Engineer: The target is a bacterial 4Fe-4S ferredoxin-type domain-containing protein, with this sequence: MVMKKFPKITINEQWCKSCEICVEFCPKKVFDMGRFYPVVARPEDCIDCKLCEKLCPDFAITVTSPKET

The starting binder is an antibody Fv: VH: QVQLVQSGAEVKKPGSSVKVSCKASGGNFRRRNIHWVRQAPGQGLEWMGIIVPMVGIAYYNQRFKGRVTITADESTSTAYMELSSLRSEDTAVYYCARTILLSRYPRNGFVWGQGTLVTVSS VL: DIVMTQTPLSLSVTPGQPASISCRSSQSLLLSDGISLLHWYLQKPGQSPQLLIYEGSNRYSGVPDRFSGSGSGTDFTLKISRVEAEDVGVYYCMQAWQVERTFGQGTKLEIK

This is the structural model for those sequences.
Amino acid sequence: MVMKKFPKITINEQWCKSCEICVEFCPKKVFDMGRFYPVVARPEDCIDCKLCEKLCPDFAITVTSPKET
Amino acid sequence: QVQLVQSGAEVKKPGSSVKVSCKASGGNFRRRNIHWVRQAPGQGLEWMGIIVPMVGIAYYNQRFKGRVTITADESTSTAYMELSSLRSEDTAVYYCARTILLSRYPRNGFVWGQGTLVTVSS
Amino acid sequence: DIVMTQTPLSLSVTPGQPASISCRSSQSLLLSDGISLLHWYLQKPGQSPQLLIYEGSNRYSGVPDRFSGSGSGTDFTLKISRVEAEDVGVYYCMQAWQVERTFGQGTKLEIK
């Protein structure tokens, strides 16, 4: 049995302006909005599409694929 | 606690444009997204688009491609929806709506403005 | 686009009797943490829609406890345990899974 790996998602709090684009547009709803910036609420649902990276106007989100090591 | 107050009813001719305003009071205008939804007389609800006021980016229902422009003015806490090339089937009540706010995070249900009737007739 | 289907489209109820409205989505609205992104609204005659139930089963502030929501994933039910005259209007379900929100066709509730 192979345990499922999923991407690592990091959010740079210092850069993030809390526009909520990643929360609203993620096709798997990986993000919720915390008090000041988004949180990675459901990282196991991430499909590694990198849409959040591409759409983030603050360049605050990084998605590292599990197979890039 | 959050209220959305829309501009008044309008009567327009086919081929013209209408711009509906939606003033938000209460809460932080930049931190909550504004959606637009319309309802033709006796009909259901149709989502038109969203504005992200923090960055001024809008995303539209492709059914309206090229005819809808949604903007926001932070200084007045007001969102705008402009529909161009009006047709008689665009006669509807136009609503703005935003997500429900809690102290820690938003919820994704809507609180609605009072609606703006736009009548398109010759 | 996610298609939302409501049944029935019209409902005529004697005051004090229960009412039940069904909403089905063309795809699952269920998050992995158990929340369903499905909301219910009531549009009273001449008014804008008002939120009744959010995330499948949570009553919004000020909504009487005779309203309840149940269901998960693709099948959802709104129940009114005892219909009152103020409950007349059109009920809509809405999915919030996609940015492009879609609504059920509406269920008109009338008093007999």
């Amino acid at each position: 049995m192979v345990m499922k790996k999923f991407p690592k998602i990091t959010i740079n709090e210092q850069w993030c302006k809390s526009c909520e684009i990643c929360v609203e547009f993620c096709p798997k709803k990986v993000f919720d909005m915390g008090r000041f910036y988004p949180v990675v609420a459901r990282p196991e649902d991430c499909i590694d599409c990198k849409l959040c990276e591409k759409l983030c106007p603050d360049f605050a989100i990084t998605v590292t694929s599990p197979k890039e090591t | 606690q959050v209220q959305l107050v829309q501009s008044g009813a309008e009567v327009k001719k086919p081929g013209s444009s209408v711009k509906v305003s939606c003033k938000a009071s209460g809460g932080n205008f930049r931190r909550r997204n504004i959606h637009w939804v319309r309802q033709a007389p006796g009909q259901g609800l149709e989502w038109m688009g969203i504005i992200v006021p923090m960055v001024g980016i809008a995303y539209y229902n492709q059914r309206f491609k090229g005819r809808v422009t949604i903007t926001a003015d932070e200084s007045t806490s007001t969102a705008y929806m402009e529909l161009s090339s009006l047709r008689s089937e665009d006669t509807a009540v136009y609503y703005c709506a935003r997500t429900i706010l809690l102290s820690r995070y938003p919820r994704n249900g809507f609180v609605w403005g009072q609606g703006t009737l736009v009548t398109v007739s010759s | 686009d996610i298609v939302m289907t409501q049944t029935p489209l019209s409902l005529s109820v004697t005051p004090g009797q229960p009412a039940s409205i069904s909403c089905r989505s063309s795809q699952s609205l269920l998050l992995s943490d158990g929340i369903s992104l499905l909301h219910w609204y009531l549009q009273k005659p001449g008014q804008s829609p008002q939120l009744l139930i959010y995330e499948g089963s949570n009553r919004y502030s000020g909504v009487p406890d005779r309203f309840s929501g149940s269901g998960s994933g693709t099948d959802f039910t709104l129940k009114i345990s005892r219909v009152e005259a103020e409950d007349v209007g059109v009920y809509y379900c809405m999915q919030a899974w996609q940015v492009e929100r879609t609504f059920g066709q509406g269920t008109k509730l009338e008093i007999k």

Where do they meet?

Analyst: The site includes the target's helical residues Ile21, Glu24, Phe25 and Asp45, strand residues Asp32 and Met33, and loop residues such as Cys19, Glu20, Lys29, Arg42 and Pro57. Target residues have no prefix, while binder residues take H: or L: for the heavy or light chain, numbered sequentially along each. All structures and effects on binding here are computational predictions, not experimental measurements.

Engineer: Each round makes a replacement in the parent, the best design so far. What happens with L:L37I, where the leucine lies against Lys29?

Analyst: It ranks about level with the parent. Isoleucine also rests on Lys29, so either aliphatic shape seems to suit the lysine's hydrocarbon stem. A tie leaves the parent as it is.

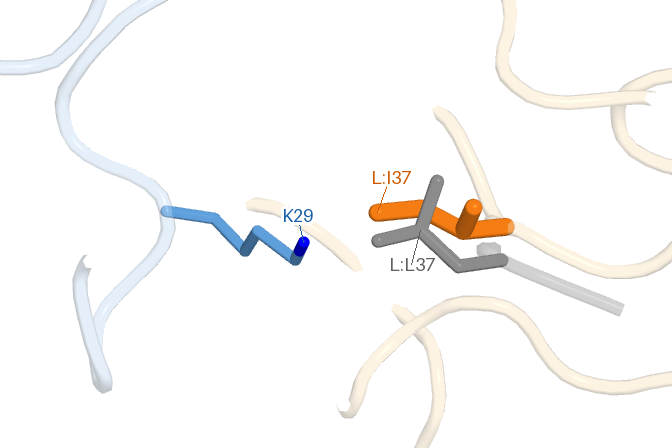
L:L37I beside Lys29, with the old side chain gray, the new one orange and the target blue. Each close-up shows one of several predicted models, with close polar atoms joined by dashes; the text goes by what most predictions agree on, which may be fewer bonds.

Engineer: L:Val99 in CDR-L3 sits against Glu24 and Phe25. How does L:V99F fare?

Analyst: It is predicted to impair binding, so valine stays. The variant has no reliable pose from which to read contacts, but the ring may be too large for the space valine occupies.

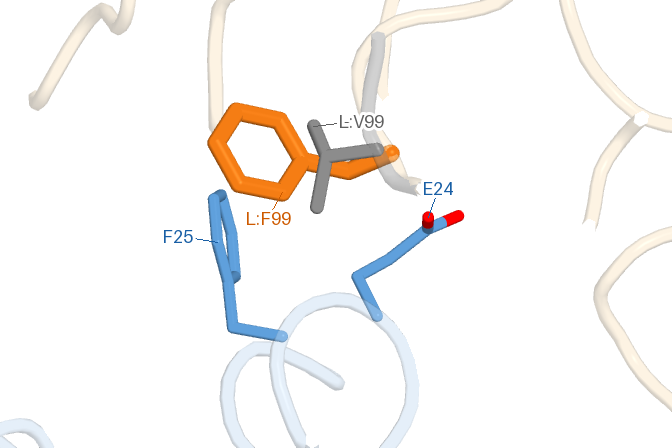
L:V99F with target residues Glu24 and Phe25.

Engineer: H:Tyr59 in CDR-H2 also touches Phe25. What about H:Y59W?

Analyst: Predicted binding is essentially unchanged. Tryptophan meets Phe25 as tyrosine does, and its larger ring apparently adds nothing useful. The parent keeps tyrosine.

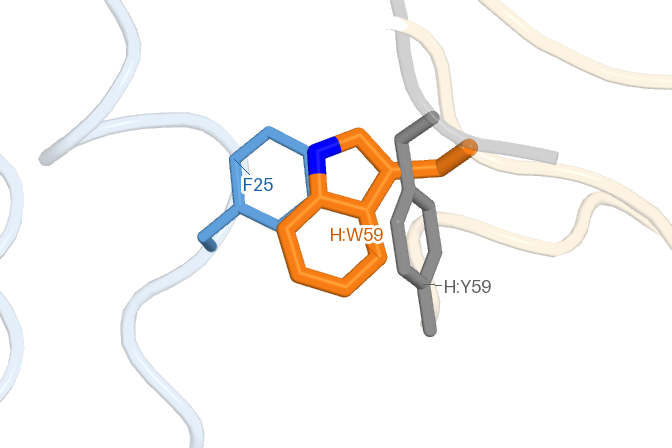
H:Y59W next to target Phe25.

Engineer: L:Ser32 in CDR-L1 makes a hydrogen bond to Asp45. What does L:S32A do?

Analyst: It ranks far worse and is dropped. Its pose is too uncertain to describe. Alanine differs from serine only in lacking the hydroxyl, so losing the bond to the carboxylate is the likely cause.

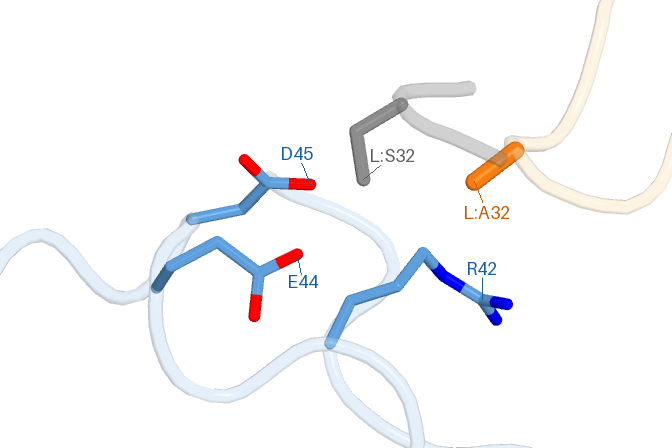
L:S32A with target residues Arg42, Glu44 and Asp45.

Engineer: Its neighbour L:Leu31 rests against Lys29 and Arg42. How does L:L31D compare?

Analyst: It is predicted to diminish binding sharply, and leucine remains. No dependable pose emerges. Although aspartate complements both target residues in charge, leucine probably uses their nonpolar stems, which a short carboxylate covers poorly. The new charge might also be repelled by L:Asp33 or nearby target acids.

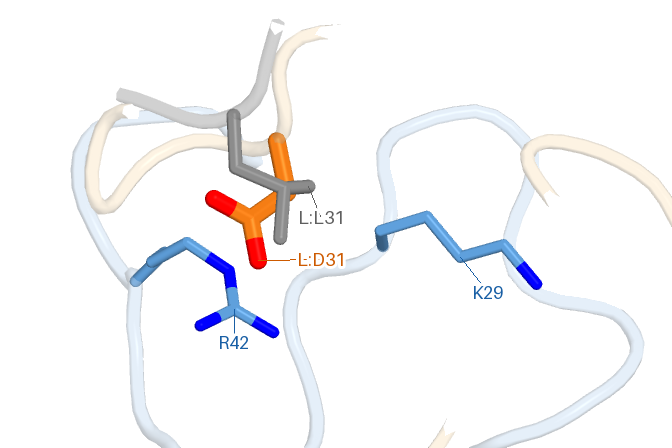
L:L31D laid onto the parent's pose, with target Lys29 and Arg42.

Engineer: H:Arg32 in CDR-H1 only grazes Glu20. What comes of H:R32H?

Analyst: The ranking hardly moves, so arginine stays. Histidine has no lasting contact with the target, while elsewhere L:Asp33 gains packing against Arg42. The arginine's glancing contact seems to contribute little in this parent.

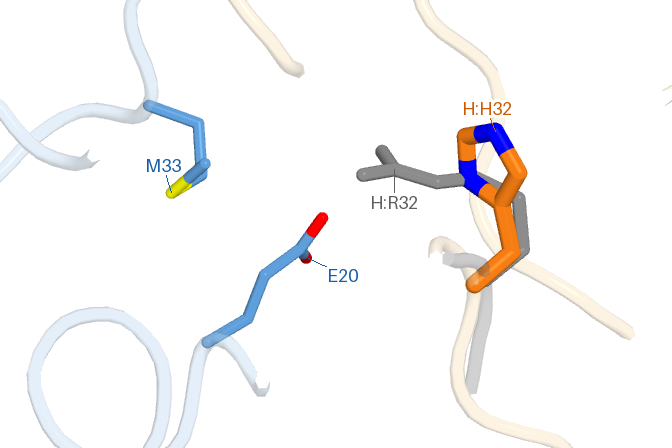
H:R32H with target residues Glu20 and Met33.

Engineer: H:Ile57 in CDR-H2 just brushes Ile21. What is the result of H:I57F?

Analyst: This replacement is predicted to improve binding, and the variant becomes the parent. Phenylalanine packs against both Ile21 and Phe25. Its longer, flatter side chain probably covers a hydrophobic face of the helix that isoleucine can hardly reach.

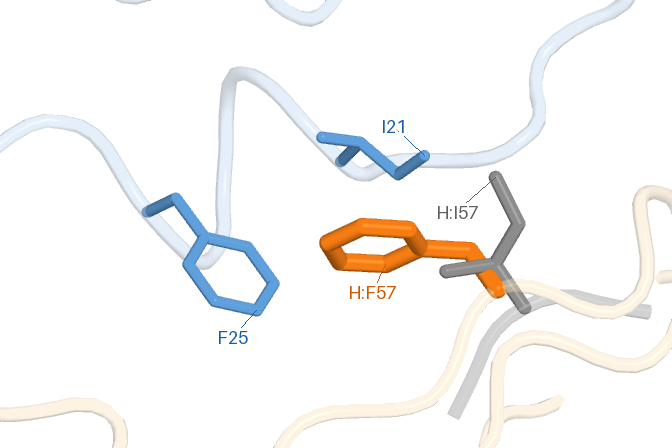
H:I57F beside target Ile21 and Phe25.

Engineer: In the same loop, H:Val55 contacts Pro57. How does H:V55L turn out?

Analyst: It ranks worse, so valine is retained. Leucine keeps Pro57 and also reaches Cys19 and Ile21, so the contacts alone don't explain the loss. The extra bulk may crowd the loop against the target.

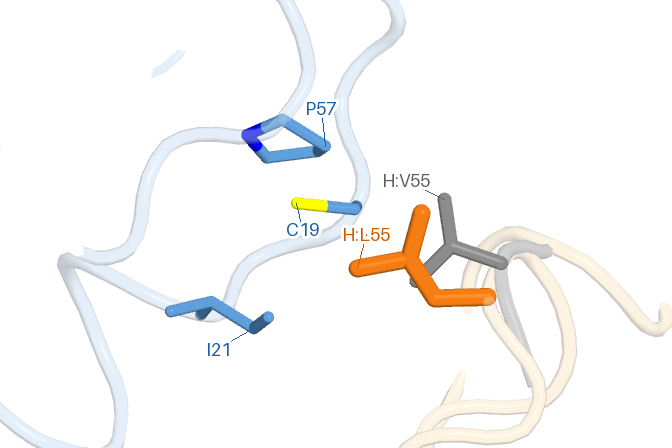
H:V55L with target residues Cys19, Ile21 and Pro57.

Engineer: H:Met54 lies along Lys17, Ser18 and Cys19. And H:M54L?

Analyst: The two designs rank about equally, and methionine stays. Leucine holds Lys17 and Cys19 but gives up Ser18, which suggests that this position tolerates some variation in hydrophobic shape.

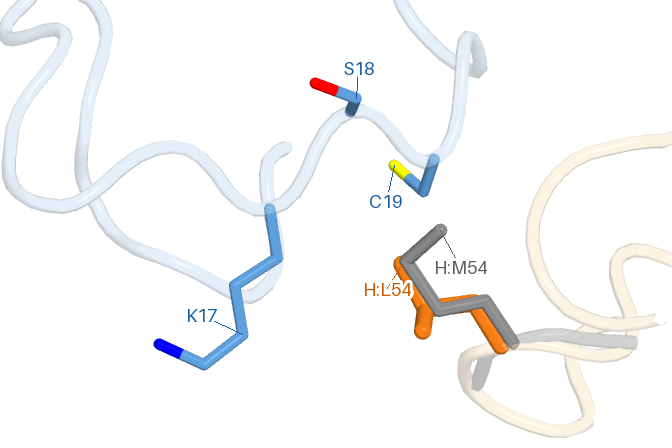
H:M54L alongside target Lys17, Ser18 and Cys19.

Engineer: H:Arg104 in CDR-H3 makes only light contact with Asp32, Met33 and Gly34. What follows from H:R104F?

Analyst: There is no appreciable change in predicted binding. The ring settles against Arg35, perhaps trading one modest interaction for another. The parent keeps its arginine.

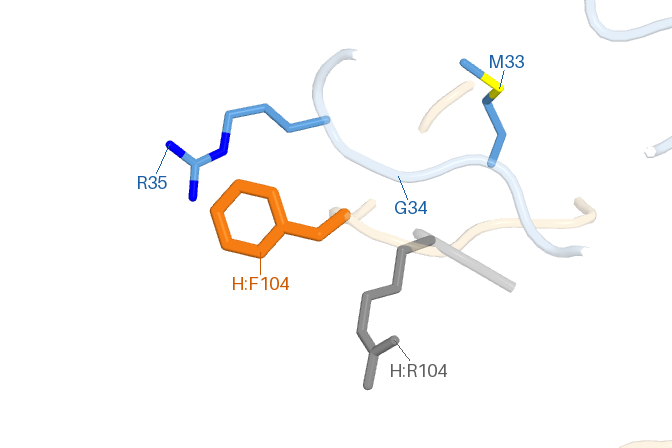
H:R104F with target residues Met33, Gly34 and Arg35.

Engineer: L:Arg101 in CDR-L3 forms a salt bridge with Glu24. Where does L:R101N land?

Analyst: It ranks worse than the parent and is set aside. The short, neutral asparagine makes no stable target contact. H:Asn33 picks up a hydrogen bond to Glu24, but that apparently cannot make up for the lost charge pair.

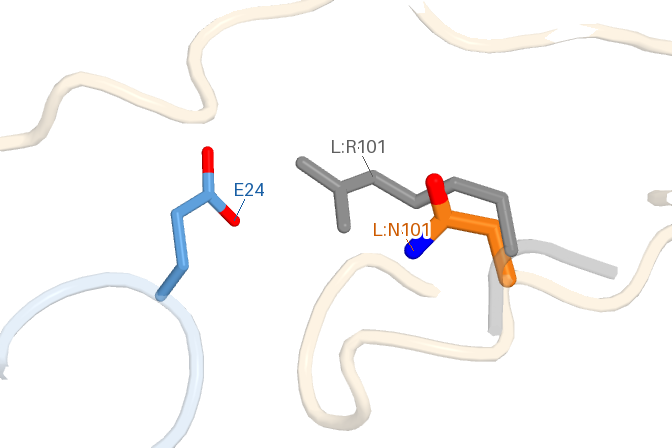
L:R101N with target Glu24.

Engineer: On the other chain, H:Leu101 in CDR-H3 has no consistent contact with the target. Does H:L101I matter?

Analyst: It leaves the ranking about where it is and isn't carried forward. Isoleucine doesn't engage the target either, which may be why the swap is neutral. A salt bridge appears between H:Arg107 and Asp32, without evident benefit.

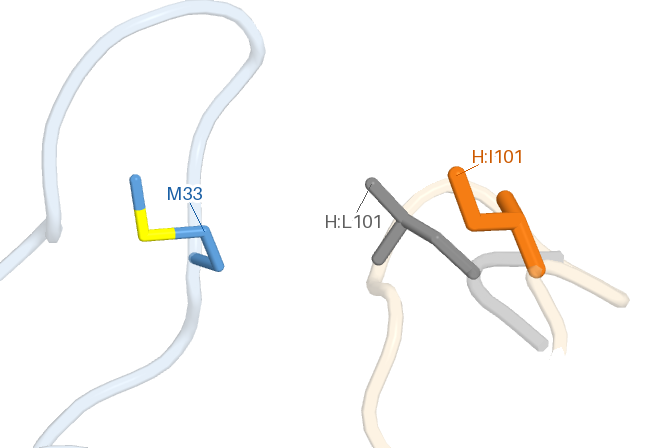
H:L101I with target Met33.

Engineer: Back at L:Arg101 and its salt bridge to Glu24, what does L:R101K give?

Analyst: A tie, so arginine remains. Lysine preserves the salt bridge. Taken with the asparagine result, this suggests that the position needs a positive charge on a side chain long enough to reach Glu24.

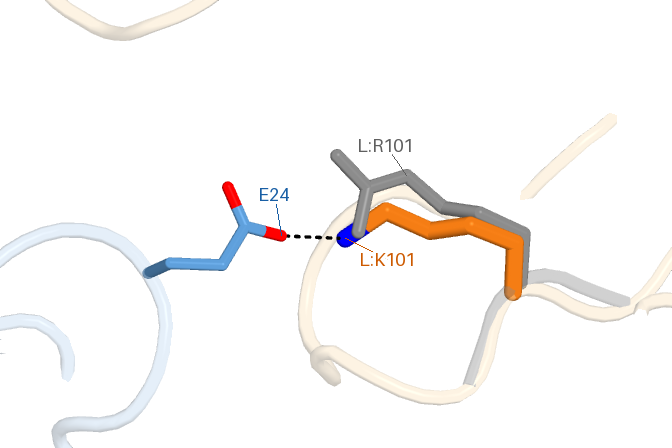
L:R101K with target Glu24.

Engineer: L:Leu37 still rests on Lys29. How about L:L37Y?

Analyst: Tyrosine is predicted to impair binding and is not kept. It has no steady hold on the target. Elsewhere, H:Pro106 gains contact with Val23 and H:Val52 loses Cys19. Since isoleucine is tolerated here, the likely problem is a bulky ring that fits poorly against Lys29 and shifts the interface.

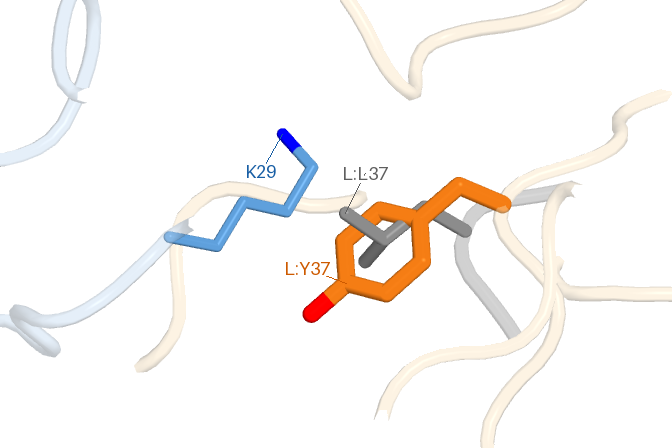
L:L37Y with target Lys29.

Engineer: In the current parent, H:Tyr105 in CDR-H3 leans on Asp32. What does H:Y105H do?

Analyst: It is predicted to boost binding, and it joins H:I57F in the parent. Histidine itself only skims Asp32 and Arg42, but H:Arg104 now packs against Asp32, and H:Pro106 against Val23 and Lys29. The smaller ring may let its neighbours settle closer to the target.

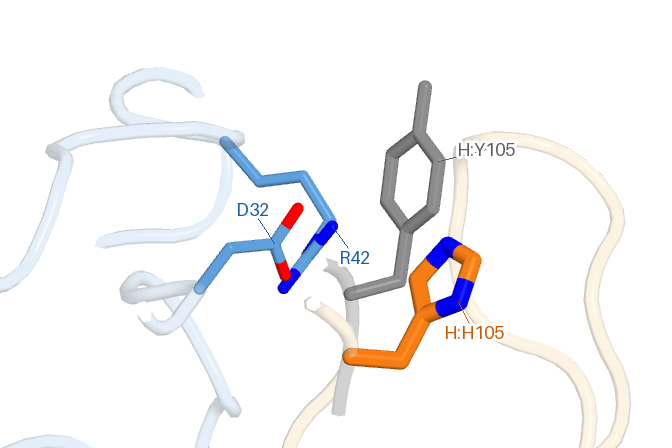
H:Y105H with target residues Asp32 and Arg42.

Engineer: H:Leu101 still lacks a steady partner on the target. What happens with H:L101R?

Analyst: The variant ranks better and becomes the parent. Arginine forms a salt bridge with Glu20, although H:Val52 loses its contact with Cys19. Reach and positive charge probably account for the gain, since neither leucine nor isoleucine can pair with that carboxylate.

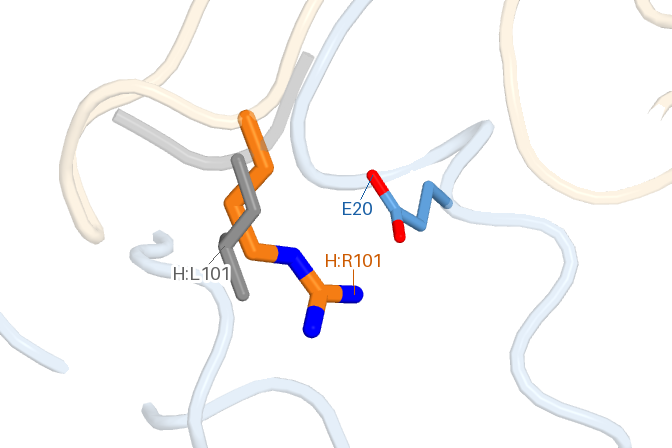
H:L101R with target Glu20.

Engineer: Which design is best overall?

Analyst: The one carrying H:I57F, H:Y105H and H:L101R. It ranks far better than the start, and its interface is predicted with confidence. Its sequence is: VH: QVQLVQSGAEVKKPGSSVKVSCKASGGNFRRRNIHWVRQAPGQGLEWMGIIVPMVGFAYYNQRFKGRVTITADESTSTAYMELSSLRSEDTAVYYCARTIRLSRHPRNGFVWGQGTLVTVSS VL: DIVMTQTPLSLSVTPGQPASISCRSSQSLLLSDGISLLHWYLQKPGQSPQLLIYEGSNRYSGVPDRFSGSGSGTDFTLKISRVEAEDVGVYYCMQAWQVERTFGQGTKLEIK

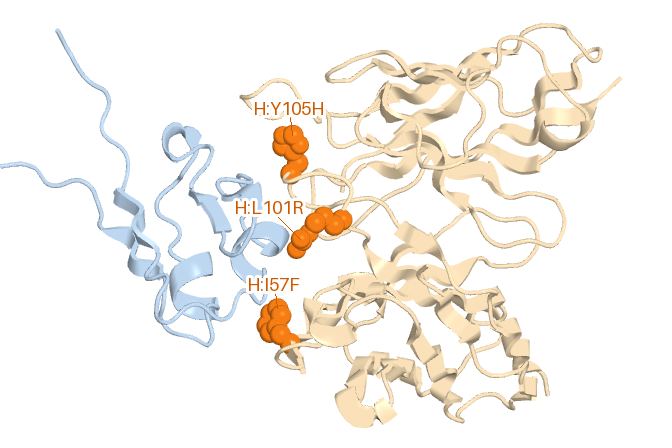
The whole final complex, with the target pale blue, the binder pale orange and the side chains that differ from the start as orange spheres.

Engineer: So what does this target want from a binder?

Analyst: The predictions favor hydrophobic cover around Ile21 and Phe25, mostly from CDR-H2. In the final model, H:Phe57 lies on Phe25 and Leu55, H:Val52 covers Ile21, and H:Ile50, H:Tyr59 and L:Val99 also meet Phe25. Phenylalanine is preferred to isoleucine at H:57, while tryptophan is tolerated at H:59 and leucine at H:54.

They also favor long, positive side chains facing the glutamates. Arginine or lysine at L:101 pairs with Glu24, which H:Arg107 also engages in the final model. Arginine at H:101 pairs with Glu20, joined there by H:Arg32. Within CDR-H3, histidine is preferred to tyrosine at H:105, apparently for the packing it allows its neighbours. In CDR-L1, the preference is for aliphatic side chains at L:31 and L:37 against Lys29, and for the serine hydroxyl at L:32 facing Asp45.

The predictions weigh most heavily against removing that hydroxyl or putting aspartate at L:31. They also disfavor a short, neutral residue at L:101, and extra bulk at L:37, L:99 and H:55, where the smaller side chains already reach the target.